The target is a peptidyl-tRNA hydrolase from an unclassified Klosneuvirinae virus. Its site is a mostly helical surface where nonpolar patches lie among lysines.

Target sequence: MEKPIVQYLIVNSDLNMGKGKIASQIGHCVNEITERIIISAYESKKPPEYYSTYMKWKMHGSAKIVLKASGEKLQELMKLDHCIPVYDAGKTQIEAGSLTCIGFYPSSEIGVLLKDLKLL

Starting minibinder, 77 residues: GDKAKAFLKAMEEYIKEVEKAAKEGDDEKVLKIFEAFQQAFNALLEELADNDDDDAFEELVEAMKYLDEFYDFLANQ

Modelled complex:
């Protein structure tokens, strides 16, 4: 039996963000990841390896899990492959250039590295 | 809010438009519609960030469903 494929997103719990700002940063992260996977496949004549995992994820309900962690933990985690950081432009609530969120491509493997993080 | 719902409706309409453009084989129009869809999605996100609305996560979830729908369609072309 195959492990479930999940898209994990982790919000920086050290920042003082309201729920609208958090939602916006999660949305930016999801959009960037999806664009990288899909536009790459659309423009190339060959789907990259992570494309089949993405399509399986979509077929099984596109599960997303949103966690929270310290900024320091986010800096550590963003060194992993297929991780997209989101930095705030400084338009609302927090300082410009702050790391607000990271997200991973849909994966059946990354969850073991995130098991100790708390839900948002 | 009402502005976020307007952007969500625009995203839904762009999905219908891209289906038509793809049937016509018009790749340039498909990419132009993709750009407009992205603008609506980004406008929704700006609206969410500007408002600490109780509906923010519900609106995000709906927006992400349209995002996934649009990109899945594009990916299957």
């Amino acid at each position: 039996m195959e492990k479930p494929i999940v898209q994990y997103l982790i919000v920086n719990s050290d920042l003082n963000m309201g729920k609208g700002k958090i939602a916006s940063q999660i949305g930016h992260c999801v959009n960037e990841i999806t664009e990288r996977i899909i536009i790459s496949a659309y423009e190339s004549k060959k789907p990259p390896e992570y494309y089949s995992t993405y399509m399986k994820w979509k077929m099984h309900g596109s599960a997303k899990i949103v966690l929270k962690a310290s900024g320091e933990k986010l800096q550590e985690l963003m060194k992993l492959d297929h991780c997209i950081p989101v930095y705030d432009a400084g338009k609302t609530q927090i300082e410009a250039g702050s790391l607000t969120c990271i997200g991973f491509y849909p994966s059946s493997e990354i969850g073991v590295l995130l098991k100790d993080l708390k839900l948002l | 809010g009402d502005k976020a719902k307007a952007f969500l409706k625009a995203m839904e309409e762009y999905i219908k438009e891209v289906e038509k453009a793809a049937k016509e084989g018009d790749d340039e129009k498909v990419l132009k519609i993709f750009e407009a869809f992205q603008q609506a999605f980004n406008a929704l996100l700006e609206e969410l960030a500007d408002n600490d609305d109780d509906d923010a996560f519900e609106e995000l979830v709906e927006a992400m469903k349209y995002l996934d729908e649009f990109y899945d369609f594009l990916a299957n072309q």

Nothing here is measured: every structure and every change in binding is a model's prediction. Each design makes replacements in the baseline, the best binder so far.

Problem: Binder D68, in helix 3, forms salt bridges with target K58 and K64. Does D68->A make the binder stickier?

Solution: No, it is predicted to be less sticky. Alanine makes only a backbone hydrogen bond to target K58, and helix 2 loses its contacts with target I39 and Y42. A methyl group probably cannot compensate for the lost salt bridges.

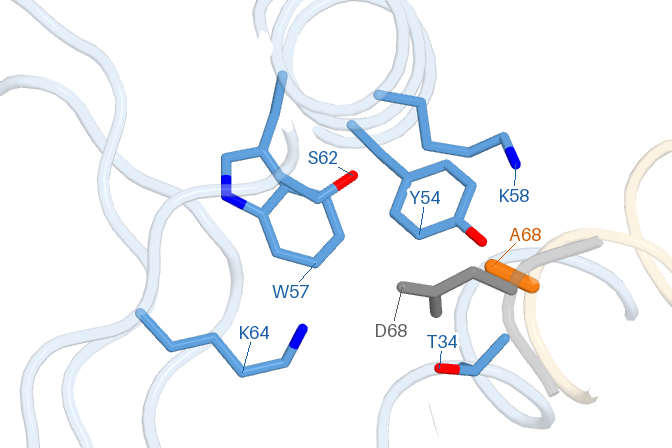
D68->A, with the old side chain gray, the new one orange, and target residues including K58 and K64 blue. Each close-up shows one of several predicted models, with close polar atoms joined by dashes; a bond that most other predictions lack is treated as absent in the text.

Problem: Binder L48 grazes target G20, K21 and A23, binder D53 brushes target K19, and binder Q77 rests against target Y42. Should L48->F + D53->G + Q77->L bind worse than the baseline?

Solution: Yes, far worse, by prediction. No reliable bound structure emerges, so no single replacement can be blamed.

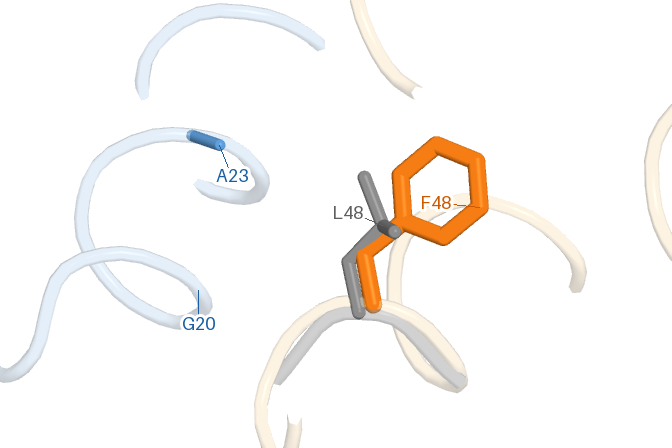
L48->F beside target G20 and A23.

Problem: What is the binding outcome of L48->Y alone, at that light helix 2 contact with target G20, K21 and A23?

Solution: A large predicted reduction, with the binder's placement uncertain. An aromatic ring may not fit so near the target backbone.

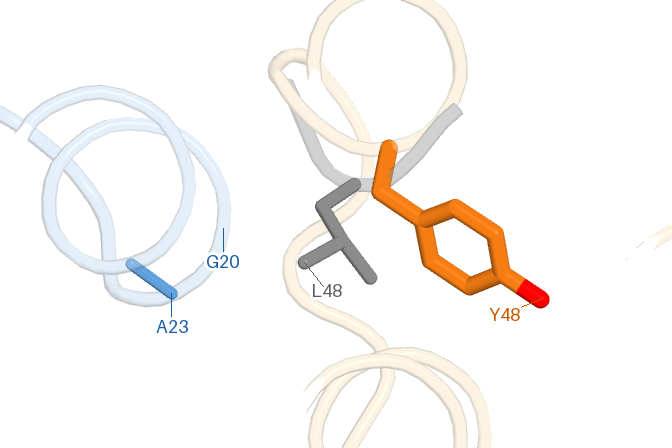
L48->Y beside target G20 and A23.

Problem: Should D68->I, replacing the charged partner of target K58 and K64, go into affinity maturation?

Solution: It is optional; predicted binding seems unaffected, and the baseline stays. Isoleucine lies against target W57 and K58, while helix 2 again loses target I39 and Y42. Nonpolar contact plausibly offsets the missing salt bridges.

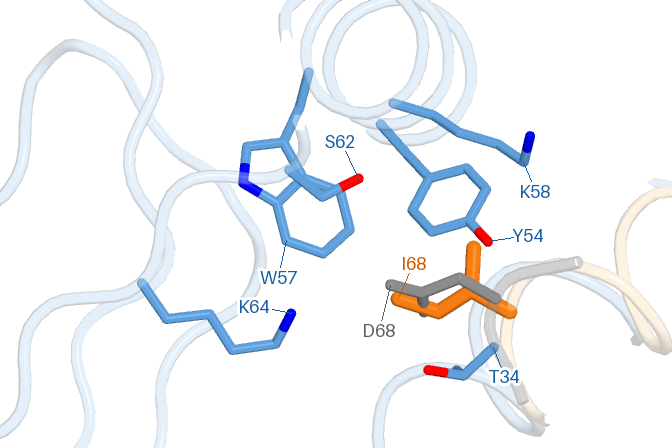
D68->I among target W57, K58 and K64.

Problem: Binder E28 and E69 have no steady target partners, while D72 leans on target K58 and pairs with its charge. Does E28->K + E69->D + D72->T make the binder stickier?

Solution: Yes, it is predicted to be stickier and becomes the baseline. Binder D69 takes over the salt bridge to target K58, and binder T72 meets target M55 and K58. Binder K28 finds no steady partner, and helix 2 loses target I39 and Y42. Adding nonpolar contact while keeping a charge pair may explain the gain, though the replacements are not tested separately.

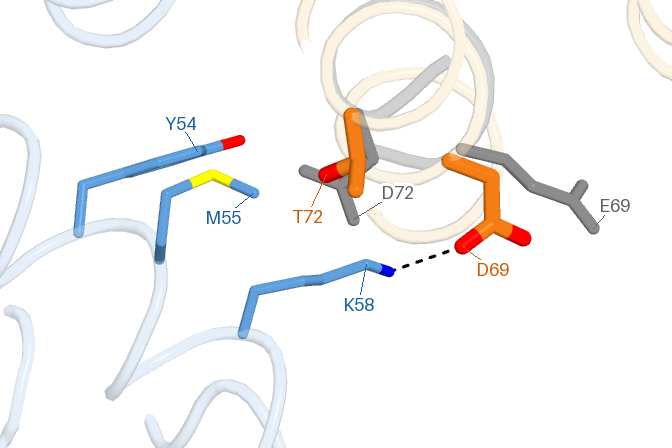
E69->D + D72->T beside target Y54, M55 and K58.

Problem: Binder L45 nestles against target S24, G27 and H28. Binder D68 now touches target W57 and K58 and pairs with target K64, while binder N76 skims target M55. Should L45->F + D68->F + N76->S bind worse than the baseline?

Solution: Yes, far worse in the model, which finds no dependable complex. Either new ring might crowd the interface.

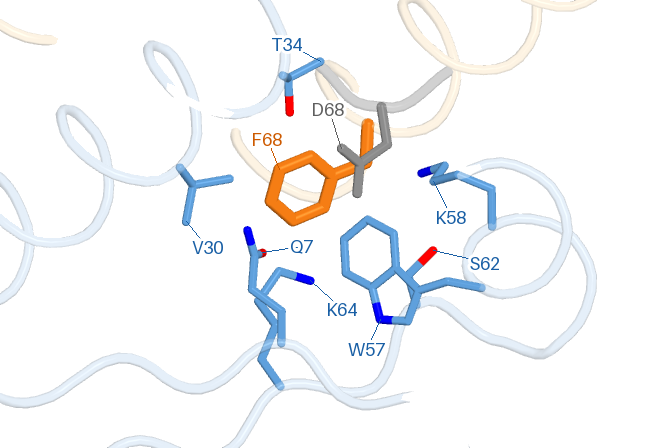
D68->F among target V30, T34, W57, K58 and K64.

Problem: Binder L67, in helix 3, sits against target V30 and N31. What is the outcome of L67->V?

Solution: A large reduction in predicted binding, with no trustworthy placement. Valine is shorter and less suited to helices, so both reach and helix stability may suffer.

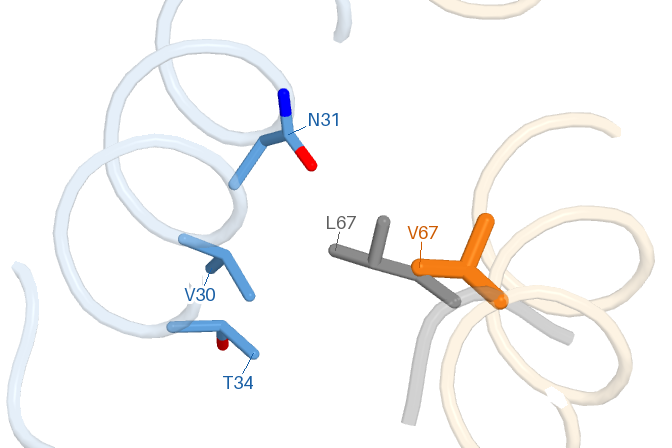
L67->V facing target V30, N31 and T34.

Problem: Binder L48 still skims target G20, K21 and A23. Should L48->Q go forward?

Solution: No; it seems to undermine modelled binding severely, leaving the complex uncertain. Since tyrosine also fails, leucine's shape and nonpolar character may both matter, perhaps for the binder's own fold.

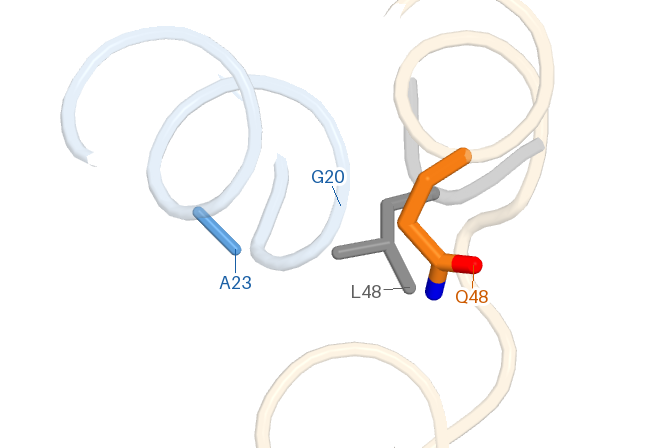
L48->Q beside target G20 and A23.

Problem: In helix 3, binder L60 contacts target A23 and I26, binder D68 meets target W57, K58 and K64, and binder D69 pairs with target K58. Does L60->V + D68->L + D69->T make the binder stickier?

Solution: No, far less sticky, by prediction. Binder L68 reaches target T34, W57 and K58, but both salt bridges vanish, and binder V60 and L67 lose target I26 and V30, respectively. These losses probably outweigh the gains, which include a hydrogen bond from binder Y71 to target N31.

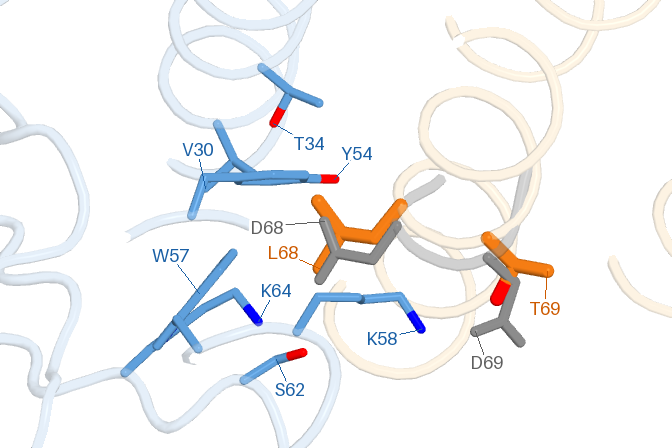
D68->L + D69->T among target T34, W57, K58 and K64.

Problem: Binder D68 retains its contacts with target W57, K58 and K64. Should D68->I, made in the present baseline, weaken binding?

Solution: No, it is expected to bind better, and it becomes the baseline. Isoleucine keeps target W57 and K58 but gives up the salt bridge to target K64. The replacement is neutral in the starting binder, so context matters: with binder D69 pairing with target K58, a nonpolar neighbor may be more useful.

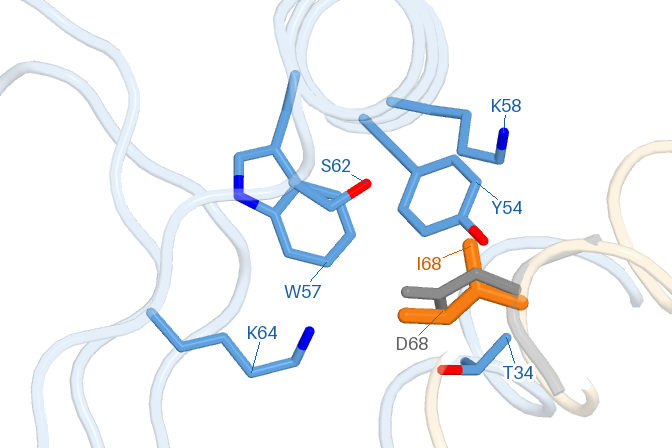
D68->I beside target W57, K58 and K64.

Problem: Binder loop residue D53 only brushes target K19. What is the outcome of D53->S?

Solution: A large drop in predicted binding. Serine brushes the same lysine, but nearby contacts rearrange. New backbone hydrogen bonds reach target G20 and K21, while binder D52 loses its bond to target K19 and helix 2 loses some packing against target S24 and G27. Aspartate may help set the loop's shape.

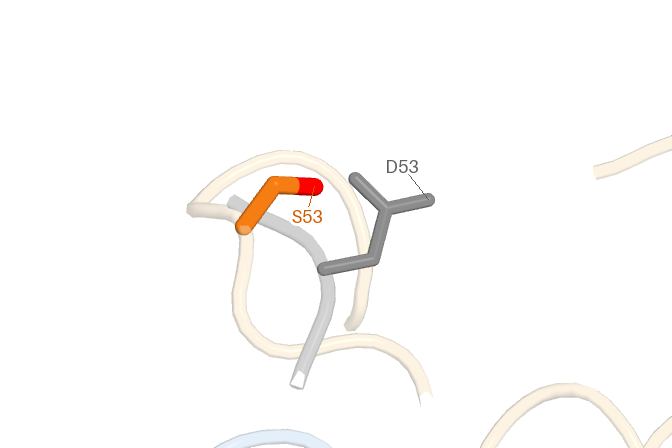
D53->S, with no target residue near enough to draw.

Problem: Binder N51, in the same loop, grazes target G20. Should N51->D go into affinity maturation?

Solution: No; it is predicted to undermine binding badly. Aspartate finds no steady partner, and binder L67 loses target V30, although contacts with target N31, I39 and Y42 return. These shifts do not readily explain so large a loss.

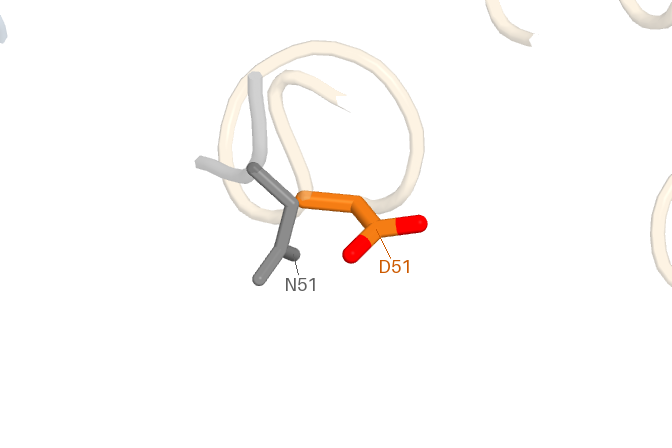
N51->D, with no target residue close enough to show.

Problem: Binder L60 fits against target A23 and I26. Does L60->F make the binder stickier?

Solution: No, it is computed to be far less sticky, with no convincing bound arrangement. The space against this target helix is probably too tight for a ring.

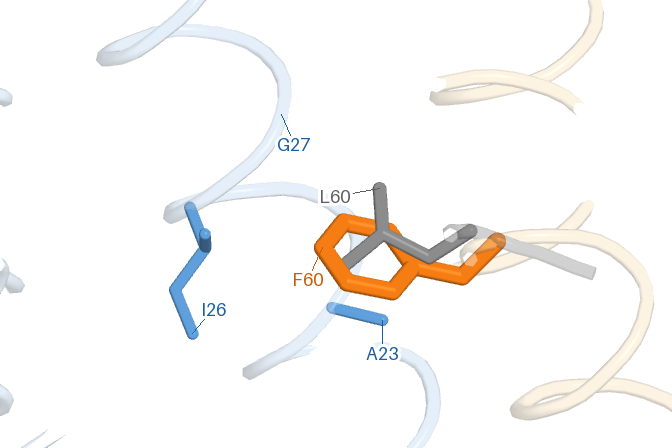
L60->F facing target A23, I26 and G27.

Problem: Along helix 3, binder M64 contacts target V30 and K64, binder Y71 covers target T34, E35 and I38, and binder N76 skims target M55. Should M64->L + Y71->M + N76->Q bind worse than the baseline?

Solution: No, it is predicted to bind better and becomes the baseline. All three positions keep their partners, so the contacts do not explain the gain. A snugger nonpolar fit is possible, but no replacement can take the credit alone.

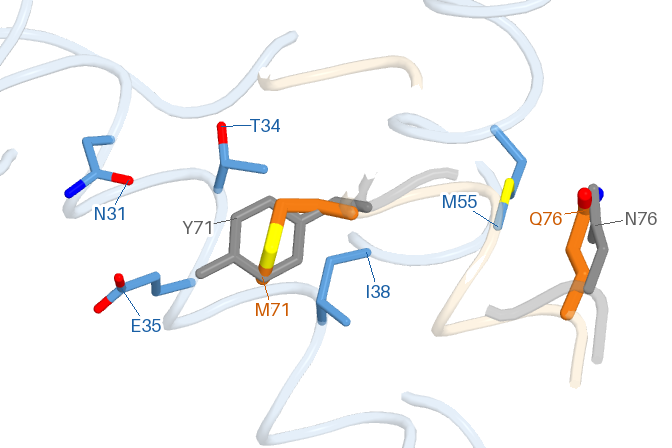
Y71->M + N76->Q beside target T34, E35, I38 and M55.

Problem: Binder E46 grazes target K91, binder F57 lies against target K19, I22 and A23, and binder A75 meets target I38 and Y51. What is the outcome of E46->D + F57->Y + A75->Y?

Solution: A large reduction in computed binding. Binder D46 skims target H28 and K91, binder Y57 keeps the same partners, and binder Y75 trades target I38 for A41 and Y42. Burying a hydroxyl at 57 or adding bulk at 75 could be costly, but neither is isolated.

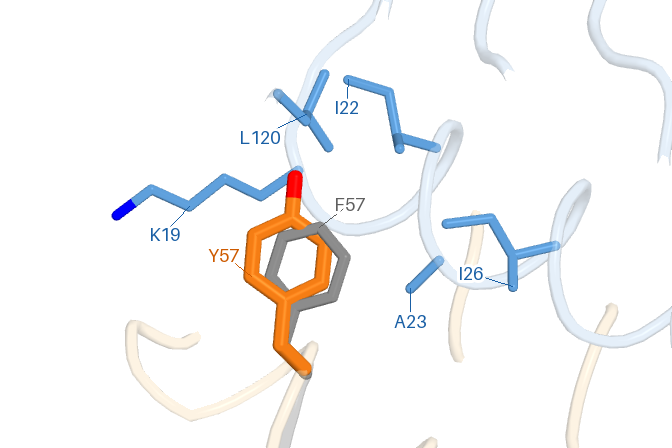
F57->Y among target K19, I22 and A23.

Problem: Binder L45 contacts target S24, G27 and H28, binder D54 pairs with target K19, and binder L67 meets target V30 and N31. Should L45->Y + D54->N + L67->V go forward?

Solution: No; predicted binding falls sharply, and the binder cannot be placed reliably. L67->V is damaging alone in an earlier baseline and may suffice, though the added bulk and lost charge could contribute.

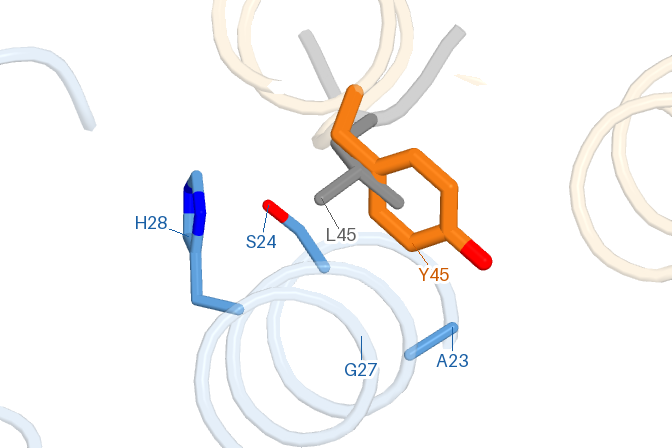
L45->Y facing target S24, G27 and H28.

Problem: Binder I68 rests against target W57 and K58. Does I68->L make the binder stickier?

Solution: No, about equally sticky in the model, so isoleucine stays. Leucine keeps both partners and adds target T34 and Y54, suggesting that either shape serves this patch.

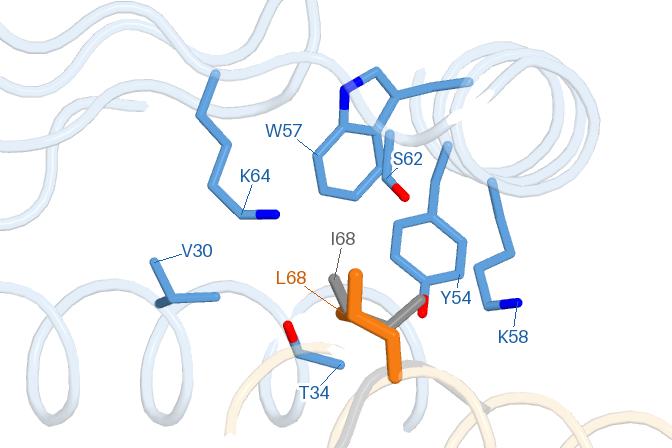
I68->L among target T34, Y54, W57 and K58.

The best design overall carries E28->K + M64->L + D68->I + E69->D + Y71->M + D72->T + N76->Q. It is predicted to bind far better than the start, with a confidently modelled interface.

Final sequence: GDKAKAFLKAMEEYIKEVEKAAKEGDDKKVLKIFEAFQQAFNALLEELADNDDDDAFEELVEALKYLIDFMTFLAQQ

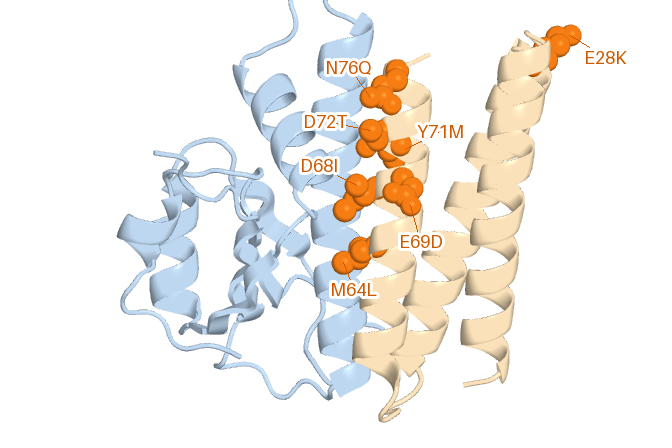
The final complex, with the target pale blue, the binder pale orange, and side chains that differ from the start as orange spheres.

What does this target want from a binder? The predictions favor a nonpolar face built from binder F41, L45, F57, L60, L64 and L67, covering the target from K19 to N31. In the binder's loop, D52 hydrogen-bonds to the backbone of target K19 and G20, and D54 pairs with that lysine. Farther along the binder, they favor isoleucine or leucine at 68 against target W57, with aspartate at 69 for target K58. Binder M71 against target T34 and I38, and binder T72 hydrogen-bonding to target Y54, are supported only as parts of combinations.

The predictions argue against alanine at binder position 68, valine at 67 and phenylalanine at 60. They also favor keeping binder L48, N51 and D53: these make little contact with the target, yet every replacement tried there sharply lowers predicted binding.